Nanobody changes at the surface of a Crossiella phosphopantetheine-binding protein

The surface covered by the binder was a mostly helical face of a phosphopantetheine-binding protein from an unclassified Crossiella, with a neighbouring loop. The target sequence may represent one domain of that protein, and the binder was a 122-residue nanobody (VHH).

Target: MEMVWDARFEALLRDALDGLPEDAPLTGQAELAALGLSSIRAMALLVALEREFDVEFDVEELDADMFTSPDSLWHALSGLMSTASH

Starting design: QVQLVESGGGVVQAGGSLRLSCAASGSTFPLEVPAWYRQAPGNVRRLVAAISSFAGMINYEDSVRGRFTISRDNAENTVSLQMNSLKPEDTAIYYCNVIALVRPIRGIEESWGQGTQVTVSS

Structure prediction before any mutation:
Amino acid sequence: MEMVWDARFEALLRDALDGLPEDAPLTGQAELAALGLSSIRAMALLVALEREFDVEFDVEELDADMFTSPDSLWHALSGLMSTASH
Amino acid sequence: QVQLVESGGGVVQAGGSLRLSCAASGSTFPLEVPAWYRQAPGNVRRLVAAISSFAGMINYEDSVRGRFTISRDNAENTVSLQMNSLKPEDTAIYYCNVIALVRPIRGIEESWGQGTQVTVSS
């Protein structure tokens, strides 16, 4: 099932990838590792996502599977946004 | 643009210790992911350790875990690598690296230092 994500999320995710053409579609099932998301780029992406969406990732809540695809990463981020207080 | 200068390399006996330091200028360190890589002769450059702006997000290569400690000092704009229990296989050129996502202008920014030699003799 392909999730509908925020355009800001897609822009930051595309910035972290290497090998995805700018005009190519980014599908929810795409394998991010195959698109160049290294561990270091993933750390940089998390920093950028925290600042853009005003959330805090917790090391104990990080799951290696969250970086598998755009859908899995967006799902994790969405969960943090829904629990953030205003 | 980030400019990186490494220091602290040298020759040490196996079992010894060295502390590498990398001074960064030209950018805000809290928004960046500093890292150390190394390249042994005839091999590709490989990640050794990285530390994000979050104190709990540190990544180590398995062969250095427990022996090397990466740390950052945001006030001094430095990242350090404390290397203990050094082995001959740790001999390499060590490179400081910084990567950040910079929206909207460039996507991702990456900077490298010139490298510092570490030689561990048996």

All structures and effects were computed by comparing predicted complexes, and none was measured. Residues are numbered sequentially along each chain, without an antibody numbering scheme. Every change was made in the binder, and each variant was compared with the working design, the best one up to that point. The starting design could not be placed on the target with confidence.

Variant 1. In this binder, S53E in CDR2 with L101V in CDR3 was predicted to reduce binding. The pair added a negative charge and shortened a hydrophobic side chain. Neither complex was modelled reliably, so no contact could explain the decline, and the starting design was retained.

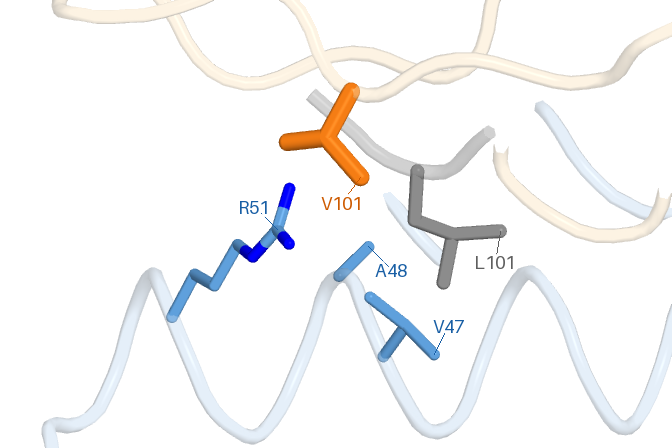
L101V near target V47, A48 and R51, with the old binder overlaid on the new pose, the old side chain gray, the new one orange and target residues blue. Only one of the repeated predictions is pictured each time, with dashes for its possible hydrogen bonds; the description keeps to bonds found in a majority of the models.

Variant 2. If I99V and R103Y were made in CDR3, predicted binding would probably be untouched. Trimming the isoleucine and exchanging a positive charge for an aromatic ring left the binder's placement uncertain. The pair was not adopted.

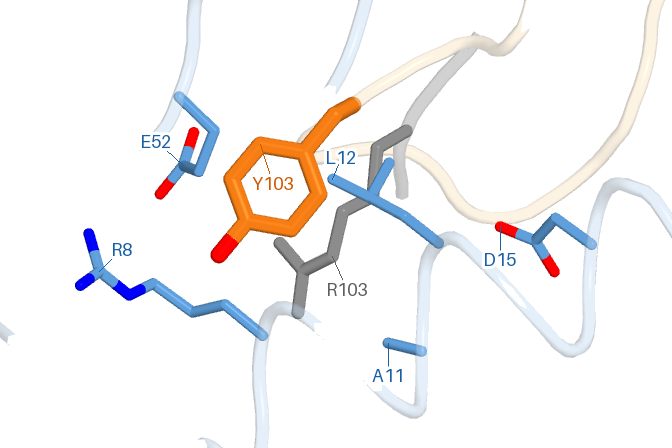
R103Y with target R8, A11, L12, D15 and E52.

Variant 3. The mutant carrying S52L in CDR2 and R103V in CDR3 showed diminished binding in the prediction. Both changes replaced polar side chains with hydrophobic ones, but without a dependable pose the loss could not be traced to either. Both were discarded.

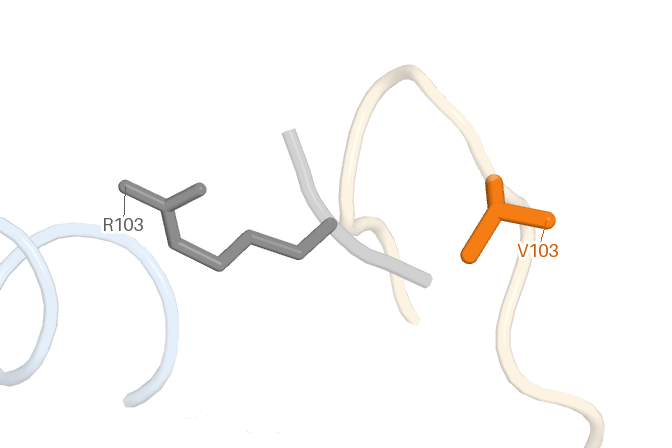
R103V, with the old binder overlaid on the new pose and no target residue near enough to draw.

Variant 4. E32D in CDR1 with G56R in CDR2 was predicted to boost binding, and this variant became the working design. A confident pose emerged, in which binder D32 lay against target V47 and formed a salt bridge with target R51, while binder R56 rested on V59 in the target's loop. The shorter acid may have suited the distance to R51, and arginine offered a reach that glycine lacked. Their contributions were not separated.

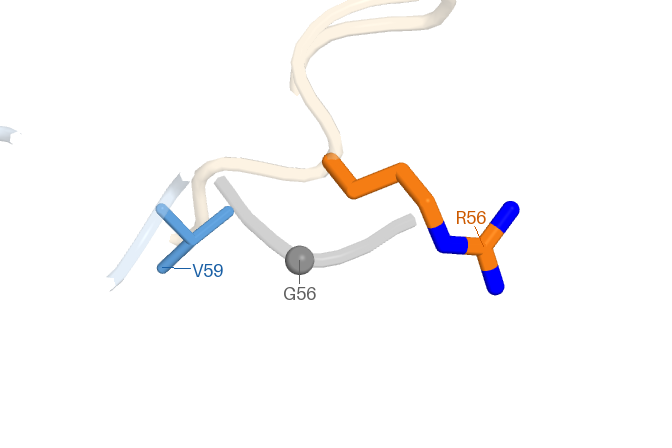
G56R with target V59.

Variant 5. With S52V and F54P in CDR2 and I108L in CDR3, modelled binding would probably be compromised. Binder S52 had grazed target M43 and V47, F54 had lain against target V47, and I108 against target R41. The pose now became unreliable. Proline removed an aromatic contact and may have constrained the loop, although any of the changes could have contributed. None was kept.

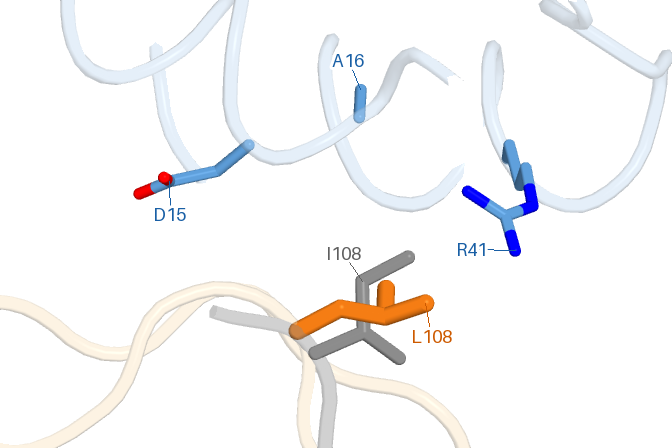
I108L with target D15, A16 and R41.

Variant 6. For the mutant with V33L in CDR1 and R103F in CDR3, predicted binding was greatly diminished. Binder V33 had sat against target M43 and A44, and binder R103 against target L12, but the variant no longer docked convincingly. Leucine may have been too long for valine's place against the helix, though the phenylalanine could also have been responsible. The pair was rejected.

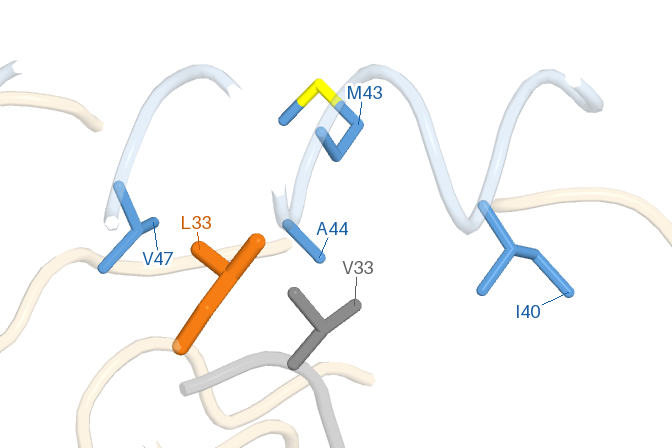
V33L with target I40, M43, A44 and V47.

Variant 7. In this binder, F54Q in CDR2 with R103E in CDR3 did not appreciably alter predicted binding. Q54 gave up the phenylalanine's contact with target V47, and E103 traded contact with target L12 for a position near the similarly charged target E52. Binder R56 gained contact with target E56, perhaps offsetting these costs. The working design stood.

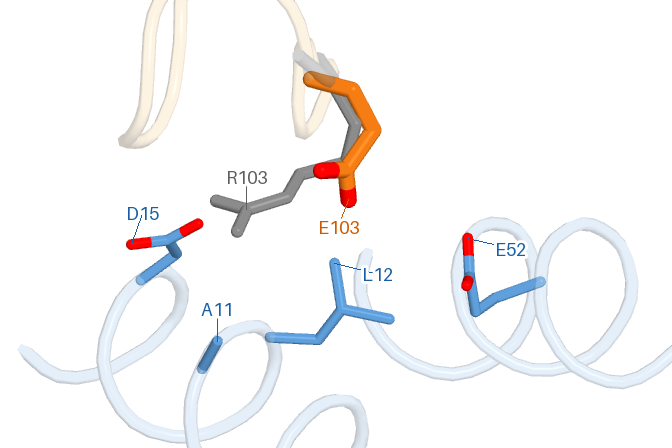
R103E with target A11, L12, D15 and E52.

Variant 8. Were A50G made in CDR2 and L101R in CDR3, binding would be expected to suffer. Binder A50 had contacted target M43. Binder L101 had nestled among target L12, D15, A16, A44, L45 and A48, with a backbone hydrogen bond to target R51. The variant lost its defined pose and was dropped. A charge plausibly fitted poorly in that largely nonpolar patch, while glycine removed the methyl group facing M43.

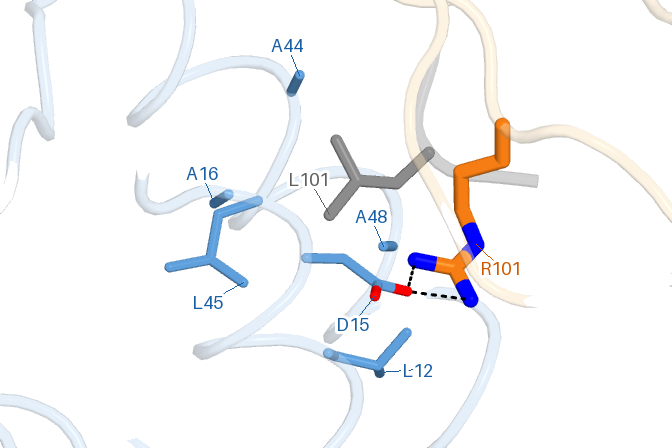
L101R with target L12, D15, A16, A44, L45 and A48.

Variant 9. The mutant combining P34M in CDR1 and I108L in CDR3 had greatly enhanced predicted binding and became the working design. Position 34 made no consistent target contact before or after, and L108 lay against target R41 as isoleucine had. Elsewhere, binder V33 and framework Y37 met target I40, binder L47 left it, and binder R56 gained contact with target E56. Replacing proline may have let CDR1 settle differently, but the local contacts did not explain so large a gain.

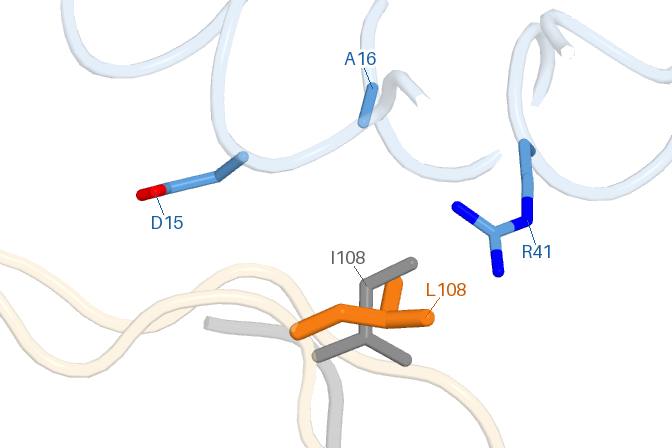
I108L with target D15, A16 and R41.

Variant 10. S53N and N59K in CDR2, together with L101Q in CDR3, were predicted to reduce binding. N53 lost a marginal contact with target V47, and K59 met target S39 where asparagine had skimmed target M43. Of leucine's broad contacts, Q101 retained only target A48, suggesting that a polar amide suited this patch poorly. New contacts, from binder M57 to target V59 and a salt bridge from binder E110 to target R41, did not compensate. The changes were not kept.

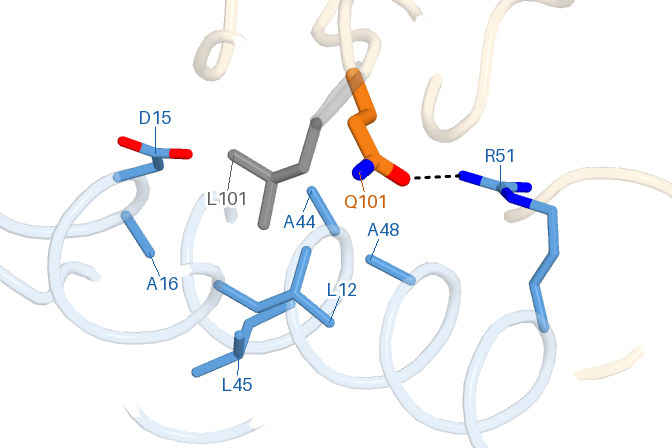
L101Q with target L12, D15, A16, A44, L45, A48 and R51.

Variant 11. If S52P in CDR2 and G107N in CDR3 were introduced, predicted binding would probably be compromised. P52 sat more firmly on target M43 than serine had, binder F54 gained contact with target V47 and E50, and position 107 still only brushed target D15. These contacts did not account for the loss, which may have reflected backbone strain from adding proline or removing glycine. The pair was set aside.

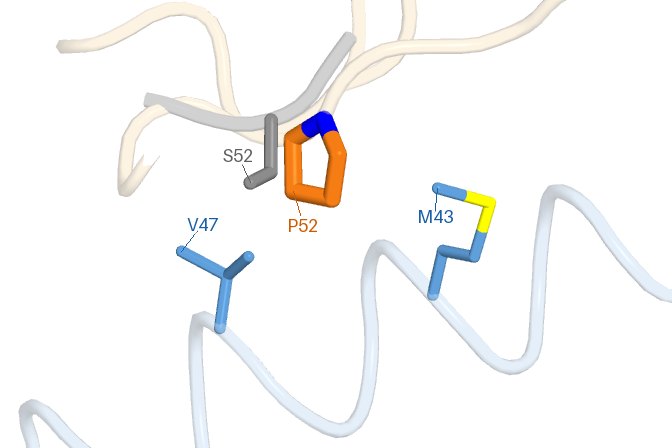
S52P with target M43 and V47.

Variant 12. The mutant pairing N59K in CDR2 with G107N in CDR3 showed diminished binding in the model and was not retained. K59 again reached target S39 in place of M43, and N107 stayed at the edge of target D15. Binder L47, S52 and M57 gained contacts with target I40, M43 and V59, respectively. However, binder V33 and Y37 left target I40, and binder R56 lost a salt bridge with target E56, possibly a costlier set of losses.

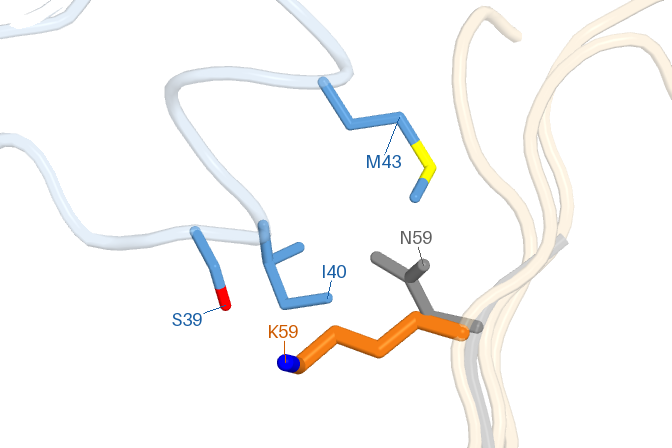
N59K with target S39, I40 and M43.

Variant 13. In this binder, D32E in CDR1 with L108N in CDR3 sharply reduced predicted binding. E32 kept the salt bridge with target R51 and the contact with V47, and additionally reached target A44 and A48. N108 lost leucine's contact with target R41 and merely grazed target D15. The contacts pointed toward loss of the hydrophobic side chain at 108, although a cost from the longer acid could not be excluded. Both changes were rejected.

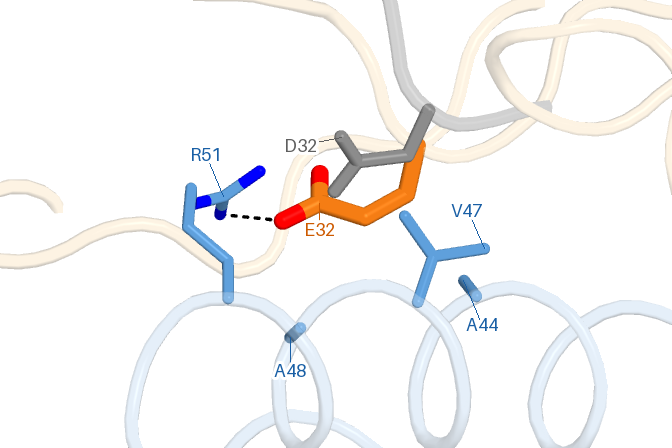
D32E with target A44, V47, A48 and R51.

Variant 14. With I99L and L101Y in CDR3, modelled binding would probably be improved, and this variant became the working design. L99 extended isoleucine's contact with target I40 to R41 and A44. Y101 kept target A44, L45 and A48, gave up D15, A16 and the backbone bond to R51, and both contacted target L12 and hydrogen-bonded to its backbone. Tyrosine thus appeared to offer nonpolar bulk together with a polar anchor, though its effect was not isolated. Binder A50 and S52 also gained contacts with target I40 and M43, respectively, while binder R103 came near the positive target R51.

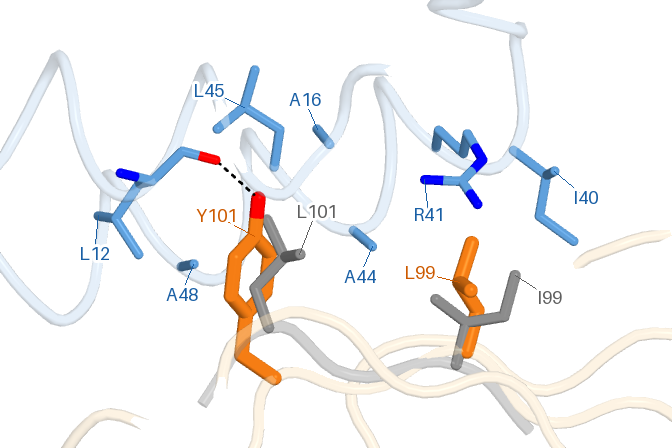
L101Y and I99L with target L12, A16, I40, R41, A44, L45 and A48.

Variant 15. In the mutant with S53Y in CDR2 and A100I in CDR3, predicted binding was preserved. Despite their added bulk, Y53 only skimmed target V47, as serine had, and I100 remained off the interface. Binder Y101 gained contact with target D15, while binder R56 lost its salt bridge with target E56. The pair was not carried forward.

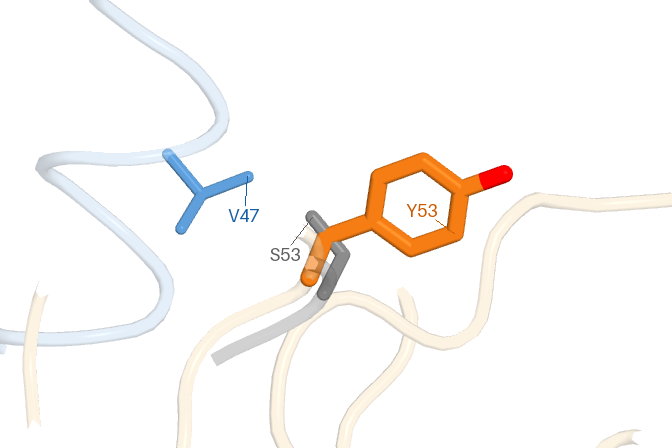
S53Y with target V47.

Variant 16. S52L with R56L, both in CDR2, was predicted to reduce binding severely. Binder R56 had formed salt bridges with target E50 and E56, hydrogen-bonded to the backbone of target F57 and rested against E56 and V59. Leucine could make none of those polar bonds and only brushed V59, a likely source of the loss. L52 added target V47 to its M43 contact, but binder A50 and M57 lost target I40 and L46, respectively. The variant was discarded.

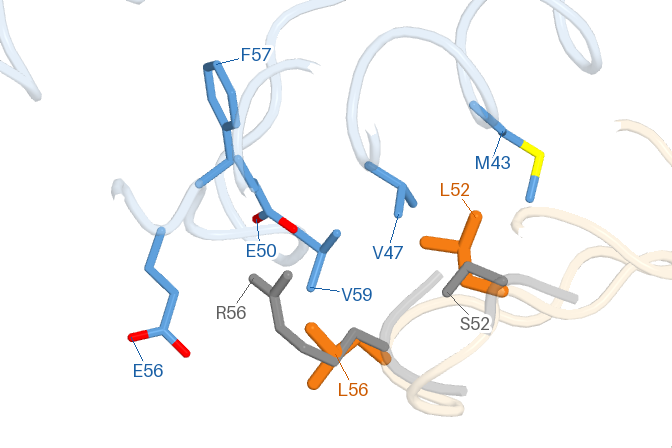
R56L and S52L with target M43, V47, E50, E56, F57 and V59.

Variant 17. If R103T and E109L were made in CDR3, binding would be expected to stay about the same. Threonine removed the positive charge near target R51, but neither new residue engaged the target consistently, nor had binder E109. The apparent repulsion may therefore have cost little. The working design was unchanged.

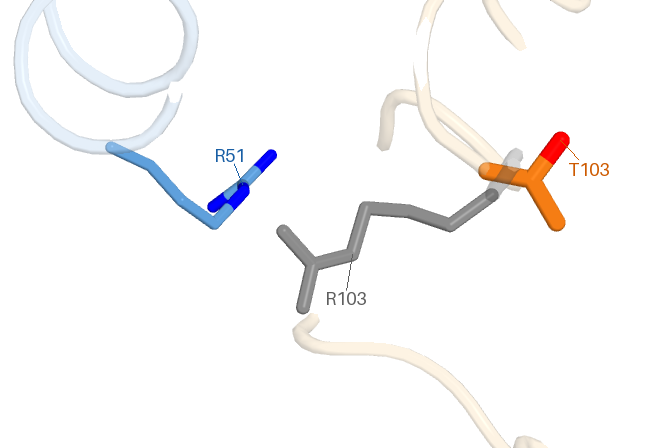
R103T with target R51.

Variant 18. The mutant bearing T28D in CDR1 and S53Y and A55G in CDR2 showed enhanced predicted binding and became the working design. Positions 28 and 55 had no lasting target contact before or after, and position 53 remained marginal to target V47, so the contacts left the gain unexplained. Since S53Y had also been part of the neutral variant 15, an indirect effect of the other changes on loop shape or charge was plausible.

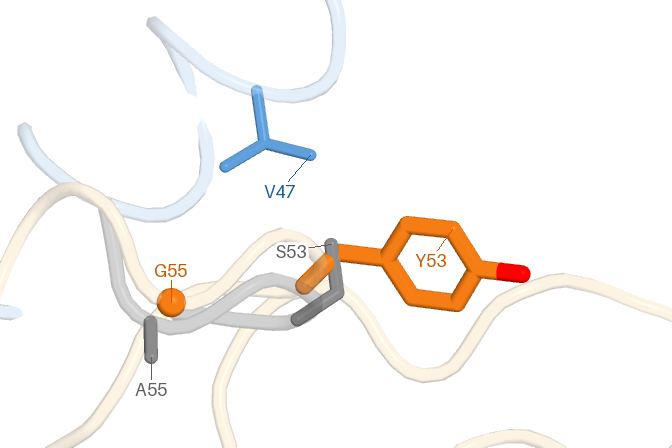
S53Y and A55G with target V47.

Variant 19. In this binder, S52A in CDR2 with L108F in CDR3 greatly reduced predicted binding. A52 only grazed target M43 and V47, where serine had sat firmly on M43. F108 kept leucine's contacts with target D15, A16 and A44 but exchanged R41 for L45. Binder Y101 lost its hydrogen bond to the target L12 backbone and bonded to target D15 instead, suggesting that the new ring had displaced it. Binder D32 and M57 also lost target A44 and M43, respectively. Neither change was kept.

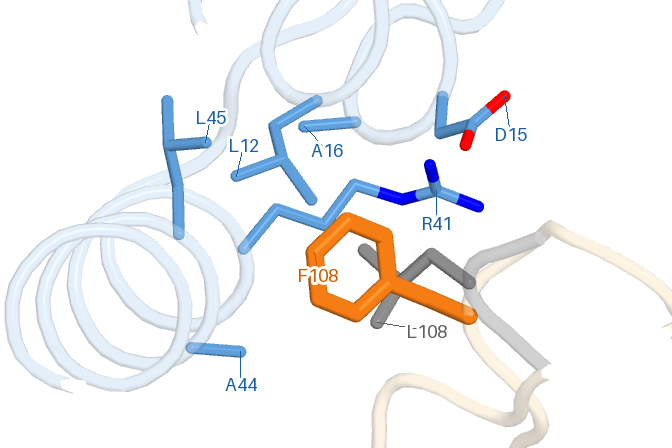
L108F with target L12, D15, A16, R41, A44 and L45.

The best design overall was variant 18, which carried T28D, E32D, P34M, S53Y, A55G, G56R, I99L, L101Y and I108L. It had a confidently modelled interface and was predicted to bind far better than the starting design.

Final design: QVQLVESGGGVVQAGGSLRLSCAASGSDFPLDVMAWYRQAPGNVRRLVAAISYFGRMINYEDSVRGRFTISRDNAENTVSLQMNSLKPEDTAIYYCNVLAYVRPIRGLEESWGQGTQVTVSS

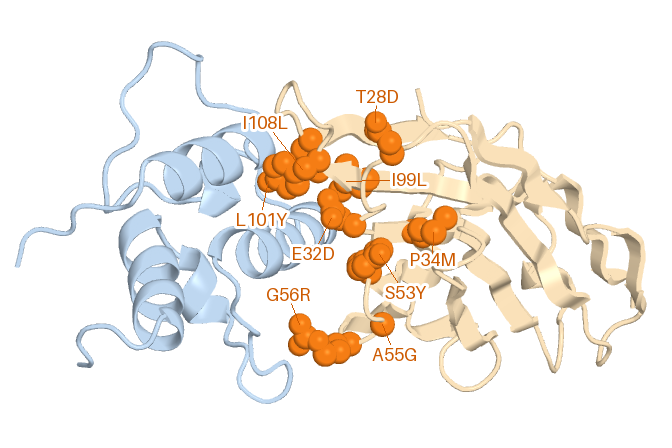
The whole final complex, with the target pale blue, the binder pale orange and side chains that differ from the start as orange spheres.

The predictions favored close, mostly nonpolar coverage of the target helix carrying I40, M43 and A44, supplied by binder V33, Y37, A50, S52, M57 and L99. Beside it, they favored tyrosine at binder 101, lying among target L12, A44, L45 and A48 and bonding to the L12 backbone, and leucine at binder 108 against target D15, A16, R41 and A44. Complementary charges flanked this core: an aspartate at binder 32 for target R51, and an arginine at binder 56 for target E50, E56 and the F57 backbone. Methionine at 34 accompanied the largest gain without contacting the target directly.

The predictions disfavored variants with valine, glutamine or arginine at binder 101, asparagine or phenylalanine at 108, leucine at 33 or 56, lysine at 59, asparagine at 107, or any tested replacement of S52. Because changes were always made in combination, these preferences remain inferences about the individual positions.